The target was a DUF370 domain-containing protein from Eubacteriales.

Target sequence: MFVYLGNDTTVKKDDVIGIFDIEECSVSRITADFLNASQKQGRVVSVSDDMPKAFVVCTDKTYITNVSNSTINKRCADKYS

Starting minibinder sequence: MEIELSETEIKLFIMILIENSENSLKKIKKKKKYDKKKYKKLKKKIKKIAKALKKGKDLEKTLKDAAKAYFKIKKMLN

Folding the sequences together gives this model.
Amino acid sequence: MFVYLGNDTTVKKDDVIGIFDIEECSVSRITADFLNASQKQGRVVSVSDDMPKAFVVCTDKTYITNVSNSTINKRCADKYS
Amino acid sequence: MEIELSETEIKLFIMILIENSENSLKKIKKKKKYDKKKYKKLKKKIKKIAKALKKGKDLEKTLKDAAKAYFKIKKMLN
């Protein structure tokens, strides 16, 4: 029912609409533009001060986390598709 | 209840889904063995989603279609 994003942060599995690797996506201007737009709307939550590894887009917010894309996908496995 | 993102955020997120899907399809094509019929079907679906985004109608439907295609492609990659 819930997905752990690190640092005592959880979200509902049903609210997750995308899980992305920051290193893989960070070279994209589209990703930067999306995160800037979301931040201007107050929808970006930084889960940890550690080096970010993934961003998780939910229906209402985007979470930047130090937990890897692959780890988050494993936690979502039974709801992935 | 719905997606609470702005129209700009929805458009950009659909673009992220398309870009990530295209990159994943390139990785699938480099594999020595993959389902060529499924690959062609998903590639064609991503092209249709990109066209729907350009028209700008029904952004929520376009997002749902893009998310479905994205997860199917990621499943195929792994």

All structures and binding outcomes were estimated computationally, and none was measured.

The first design combined I3F+L5R+L12F. In the binder's N-terminal loop, Ile3 grazed target Thr59 and Leu5 lay loosely beside target Arg43 and Cys58 to Asp60, while Leu12 in helix 1 rested on target Asp33 and Phe34. Compared with the starting baseline, the mutations produced looser predicted binding. No reliable pose emerged, and the loss could not be assigned to any one of them.

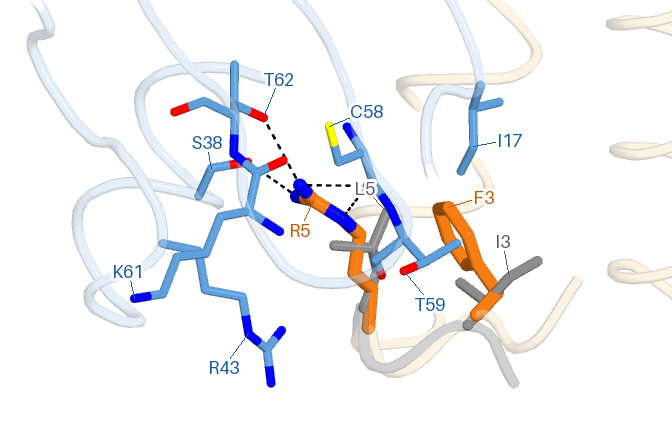
Binder mutations L5R and I3F near target Arg43, Cys58 and Thr59, with old side chains in gray, new ones in orange and target residues in blue. Here and below, any dashes link polar atoms that lie close in one sampled model; the text follows the consensus of the predictions, so the two can differ.

L12R+F71Y changed binder Leu12 along with Phe71 in helix 3, which lay against target Ile17 and Tyr80. When this pair was introduced, binding was predicted to weaken sharply. The binder could not be placed with confidence. Arginine may have suited the ring of target Phe34 poorly, although the added tyrosine hydroxyl could also have contributed.

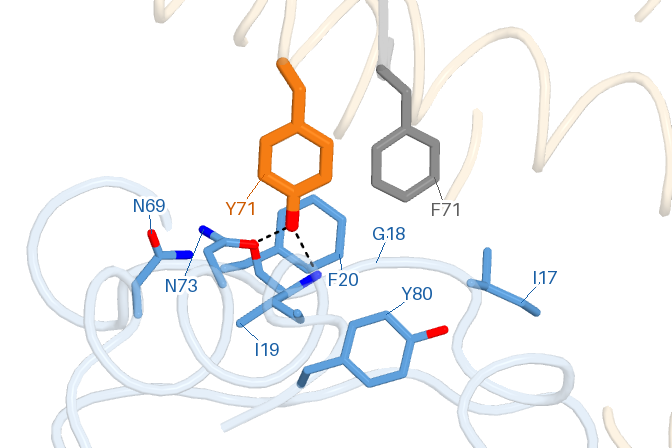
Binder mutation F71Y beside target Ile17, Ile19 and Tyr80.

S6T+E9K+F71W altered binder Phe71, loop residue Ser6, which brushed target Arg43, and Glu9 in helix 1. The glutamate touched target Ala37 and Gln41, hydrogen-bonded to Ser38 and formed a salt bridge with Arg43. Under this variant, the modelled interaction was strongly disfavoured, and its geometry was uncertain. Reversing the charge beside Arg43 was a plausible cause, though it was not tested alone.

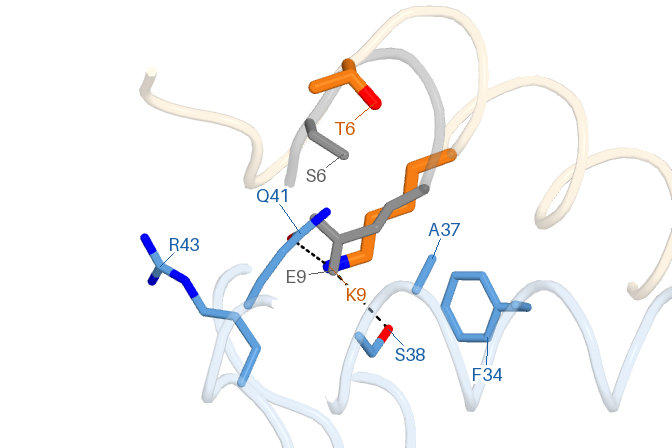
Binder mutations E9K and S6T near target Ser38, Gln41 and Arg43.

E9M+I16V+L17F replaced the same glutamate and two other helix 1 residues: Ile16, which contacted target Phe20, Ile30, Thr31 and Phe34, and Leu17, which touched target Phe20. Upon these mutations, the complex was predicted to form far less readily. No dependable structure was obtained. Methionine cannot form the salt bridge, and the other mutations may have disturbed a close hydrophobic fit.

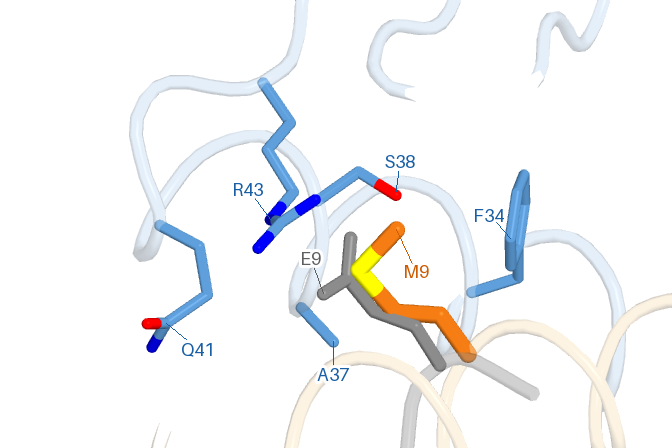
Binder mutation E9M facing target Ala37, Ser38 and Arg43.

M15I+E19W+K75S involved binder Met15, which leaned on target Ile30, Glu19, which hydrogen-bonded to target Ser28, and Lys75, which had no persistent partner. Against the target, this form was computed to perform much worse than the baseline. Its pose was unresolved, but exchanging a hydrogen-bonding carboxylate for a bulky indole may have been part of the cost.

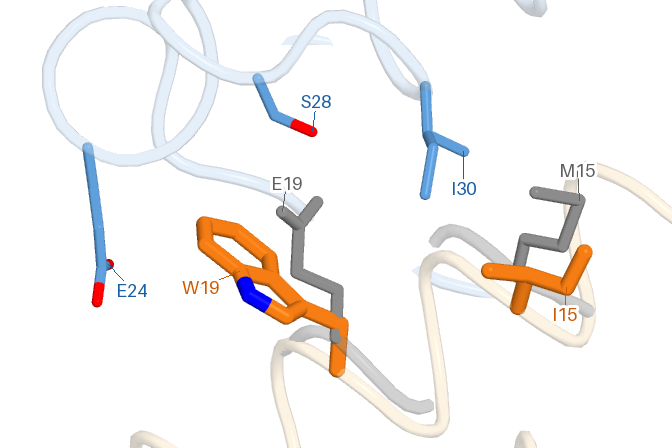
Binder mutations E19W and M15I near target Glu24, Ser28 and Ile30.

F13K changed a single helix 1 residue, binder Phe13, which sat among target Ile17, Gly18, Phe20, Phe34 and Val57. With this mutation made, predicted recognition of the target deteriorated severely. There was no trustworthy pose to inspect, but burying a charged amine in so nonpolar a patch was the likely penalty.

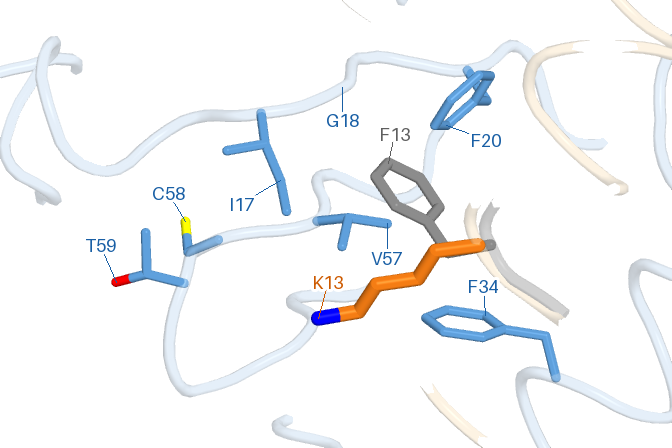
Binder mutation F13K, laid onto the earlier design's pose, among target Ile17, Phe20, Phe34 and Val57.

L5A+L12V shortened two binder leucines, one lying loosely near target Thr59 and the other against target Asp33 and Phe34. Relative to the baseline, the pair produced much looser binding in the prediction. No clear binding mode was found, and the smaller side chains may have fallen short of the target surface.

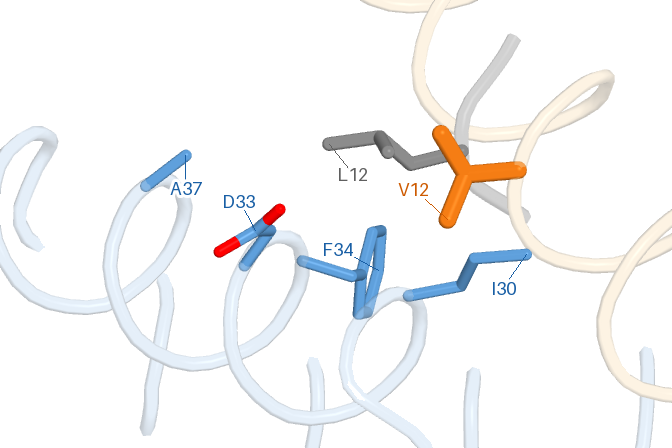
Binder mutation L12V beside target Asp33 and Phe34.

L63I moved a methyl branch on binder Leu63, a helix 3 residue in marginal contact with target Ile17. When it was introduced, binding was predicted to improve, and this design replaced the starting sequence as the baseline. Ile63 had no lasting contact with the target, but binder Leu5 now packed against target Thr59, and binder Lys74 gained a salt bridge to target Glu24. The benefit was therefore probably indirect, perhaps a small shift in how the helices sat.

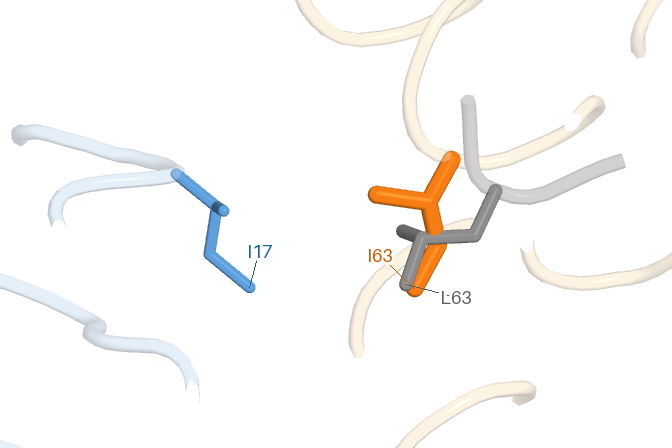
Binder mutation L63I near target Ile17.

L12W enlarged binder Leu12, the helix 1 residue resting on target Asp33 and Phe34. Under this variant, the predicted interaction was heavily disfavoured. The complex could not be modelled reliably, and the indole may have been too large for the site. Together with the earlier designs carrying phenylalanine, arginine or valine here, each alongside other mutations, this suggested a preference for the size and shape of leucine.

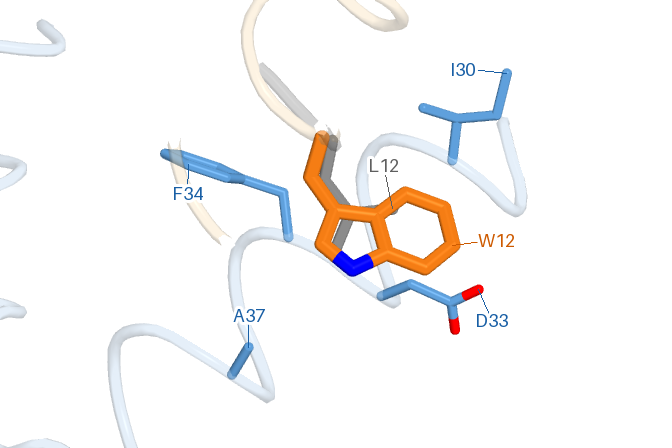
Binder mutation L12W beside target Asp33 and Phe34.

E4N+N23R changed binder Glu4, a loop residue whose backbone hydrogen-bonded to target Arg43 and Thr59 while its charge lay near target Asp60, and binder Asn23, an unengaged residue in helix 1. Upon these mutations, the complex was predicted to form more readily, and both were carried forward. Asn4 kept the backbone bonds without the like-charge pairing, and Arg23 reached target Glu24, which lost its bridge to binder Lys74. Either mutation could have helped by better matching these acidic target residues.

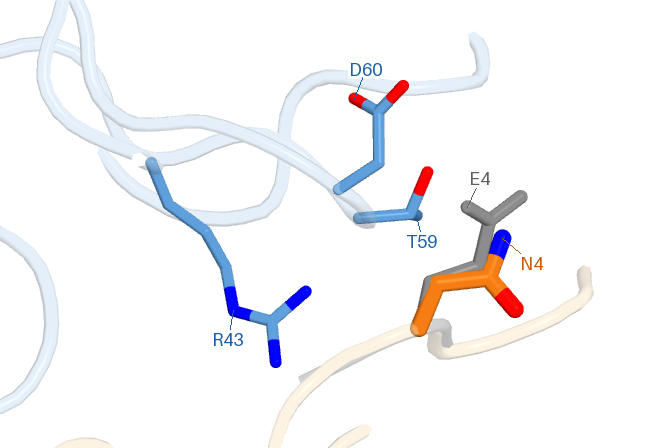
Binder mutation E4N near target Arg43, Thr59 and Asp60.

L5Q put an amide in place of binder Leu5, which by now lay against target Thr59 and Asp60. This form was computed to perform far worse than the baseline. Gln5 hydrogen-bonded to the backbone of target Cys58, but binder Ile3, Glu9 and Phe71 lost their packing with target Thr59, Arg43 and Gly18, respectively. The leucine probably helped seat the loop, a role that one new polar bond did not replace.

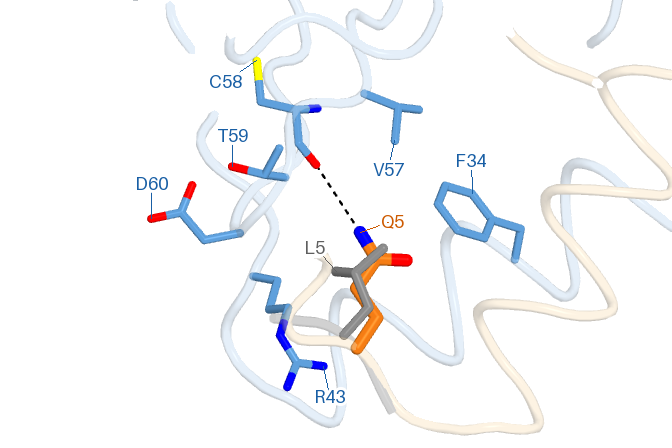
Binder mutation L5Q beside target Cys58, Thr59 and Asp60.

F13K+Y70F placed lysine in the nonpolar patch around binder Phe13 and removed the hydroxyl of binder Tyr70, a helix 3 residue that hydrogen-bonded to the backbone of target Ile19 and touched target Phe20. With both mutations made, predicted recognition deteriorated greatly, and no credible pose was obtained. Since F13K alone had been very damaging, the effect of Y70F could not be judged.

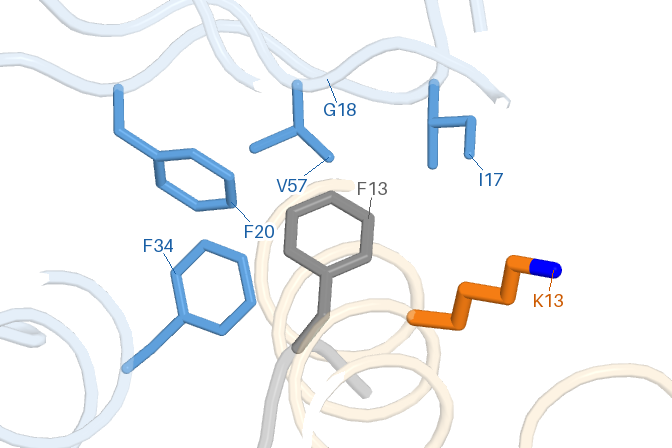
Binder mutation F13K among target Ile17, Phe20, Phe34 and Val57.

D65I replaced binder Asp65, a helix 3 residue with no regular partner on the target. Compared with the baseline, it produced tighter predicted binding and was retained. Ile65 did not engage the target either, so the contacts did not explain the gain. Isoleucine may have stabilized the helix, as aspartate is a poor helix former.

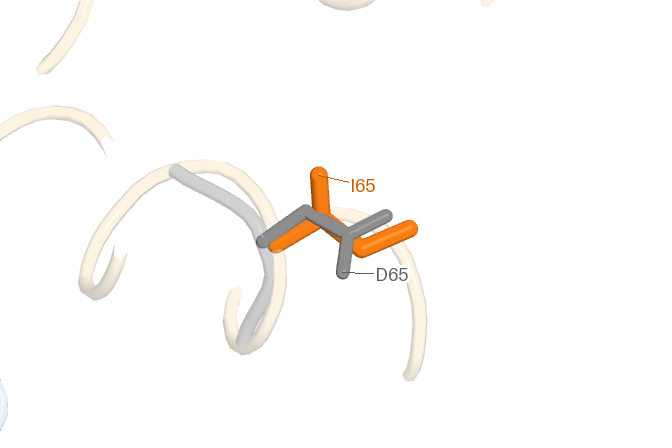
Binder mutation D65I, with no target residue close enough to be drawn.

F13T+N20D altered binder Phe13, then in contact with target Ile17, Phe20, Phe34 and Val57, and binder Asn20, further along helix 1 against target Phe20. When these were introduced, binding was predicted to improve, and the design became the baseline. Thr13 only skimmed the patch, and Asp20 stayed on Phe20 while bringing a like charge near target Glu24, so neither explained the gain directly. Binder Ile16, however, exchanged target Thr31 for Phe55, and binder Ile63 met target Ile17. A small, uncharged residue at position 13 may have let its neighbours settle without the cost of burying lysine, although neither mutation was tested alone.

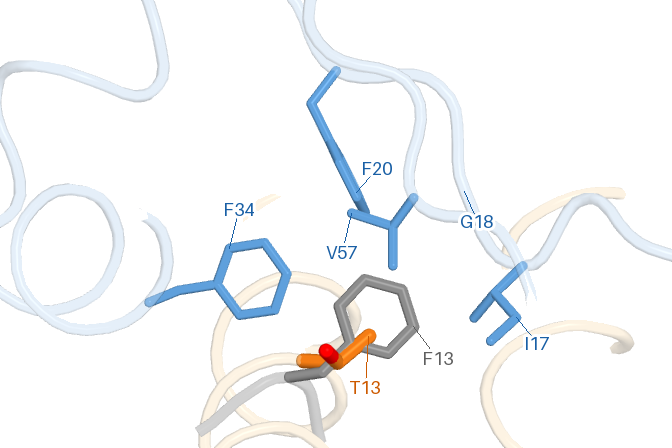
Binder mutation F13T facing target Ile17, Phe34 and Val57.

A67S+K72L+K74Q changed three residues in binder helix 3. Ala67 rested on target Ile17, Lys72 had no consistent contact, and Lys74 grazed target Asn69 and Asn73. Under this variant, the modelled interaction was favoured, and all three mutations were kept. Ser67 added a hydrogen bond to the backbone of target Ile17, Leu72 brushed target Tyr80, and Gln74 packed against target Asn73. Binder Tyr70 also gained a hydrogen bond to Asn73, and binder Phe71 reached target Val16. The mutations together appeared to fit helix 3 more closely along the target strand.

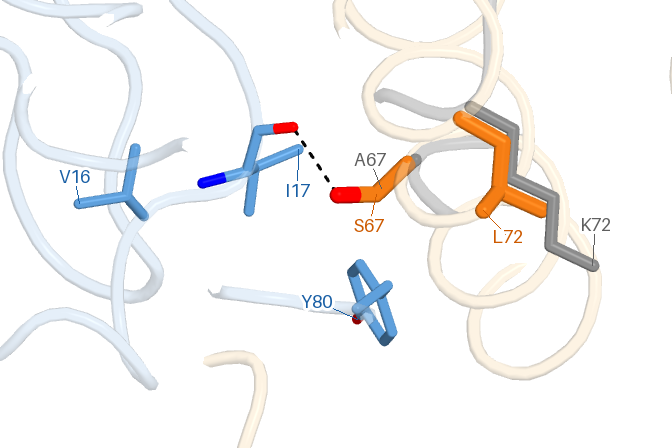
Binder mutations A67S and K72L near target Val16, Ile17 and Tyr80.

N4F+E9I+D20L made three polar binder residues hydrophobic: Asn4 beside target Asp60, Glu9 bridging to target Arg43, and Asp20 on target Phe20. Upon these mutations, the complex was predicted to form less readily. Phe4 preserved the backbone bonds and Leu20 extended to target Glu24 and Cys25, but Ile9 gave up the salt bridge, and binder Tyr70 lost some packing and its bond to target Asn73. The added nonpolar contact apparently did not repay these losses.

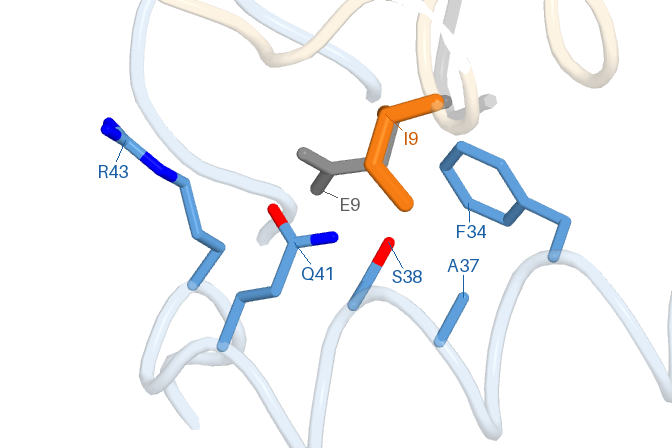
Binder mutation E9I near target Phe34, Ser38 and Arg43.

D20S+K75N replaced binder Asp20, close to target Phe20 and Glu24, and binder Lys75 in helix 3, which lightly touched target Ala77, Tyr80 and Ser81. This form was computed to perform on a par with the baseline and was not adopted. Ser20 kept the Phe20 contact without the like charge, and Asn75 hydrogen-bonded to the backbone of Tyr80. Such changes may have counted for little if water competed at these sites.

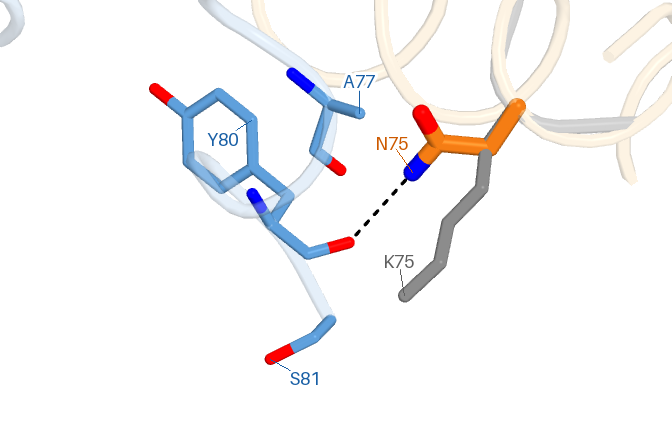
Binder mutation K75N beside target Ala77, Tyr80 and Ser81.

Y70R exchanged binder Tyr70, which lay along target Gly18 to Phe20 and hydrogen-bonded to target Asn73 and the Ile19 backbone. With this mutation made, predicted recognition continued essentially unaltered, and the baseline was kept. Arg70 reproduced both hydrogen bonds, although binder Phe71 and Gln74 lost some packing. The polar bonds may thus have mattered more than the aromatic ring.

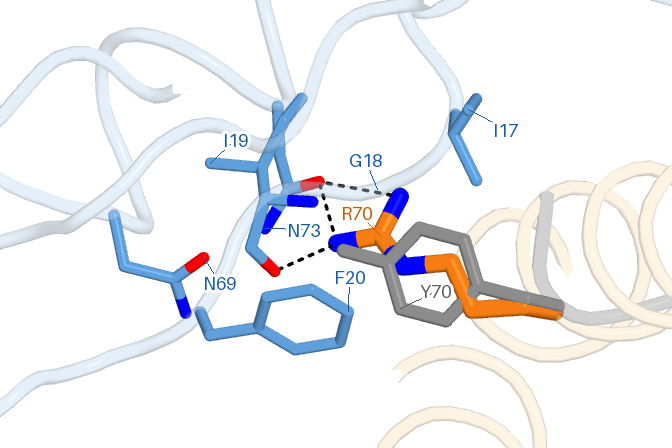
Binder mutation Y70R near target Ile19, Phe20 and Asn73.

The best design carried E4N+F13T+N20D+N23R+L63I+D65I+A67S+K72L+K74Q. It had a confidently modelled interface and was predicted to bind far better than the starting minibinder.

Final sequence: MEINLSETEIKLTIMILIEDSERSLKKIKKKKKYDKKKYKKLKKKIKKIAKALKKGKDLEKTIKIASKAYFLIQKMLN

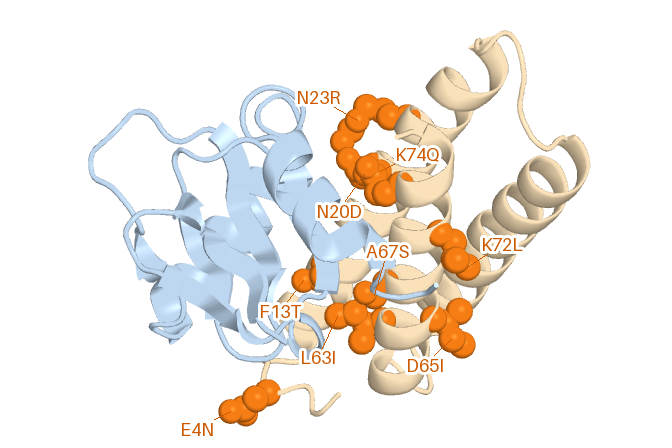
The whole final complex, with the target in pale blue, the binder in pale orange and side chains that differ from the start as orange spheres.

Overall, the predictions favoured a binder whose helix 1 laid aliphatic side chains (Leu12, Met15, Ile16 and Leu17) over target Phe20, Ile30 and Phe34, with binder Leu5 seating the loop beside target Thr59. Of these, only Leu5 and Leu12 were tested singly. Around this core, the preferred designs matched the target's polar groups, with binder Glu9 opposite Arg43, binder Glu19 at Ser28, binder Arg23 and Lys27 opposite Glu24, and a neutral binder Asn4 beside Asp60. In helix 3, they used Ile63 and Phe71 to cover target Ile17, and hydrogen-bond donors at positions 67 and 70 to meet the backbone of the target strand, with tyrosine or arginine serving at 70. Isoleucine was preferred to aspartate at binder position 65, away from the interface, and position 13 accepted a small, uncharged threonine. The predictions argued against lysine at 13, tryptophan at 12 and glutamine at 5, and, from combined mutations only, against giving up the glutamate at 9.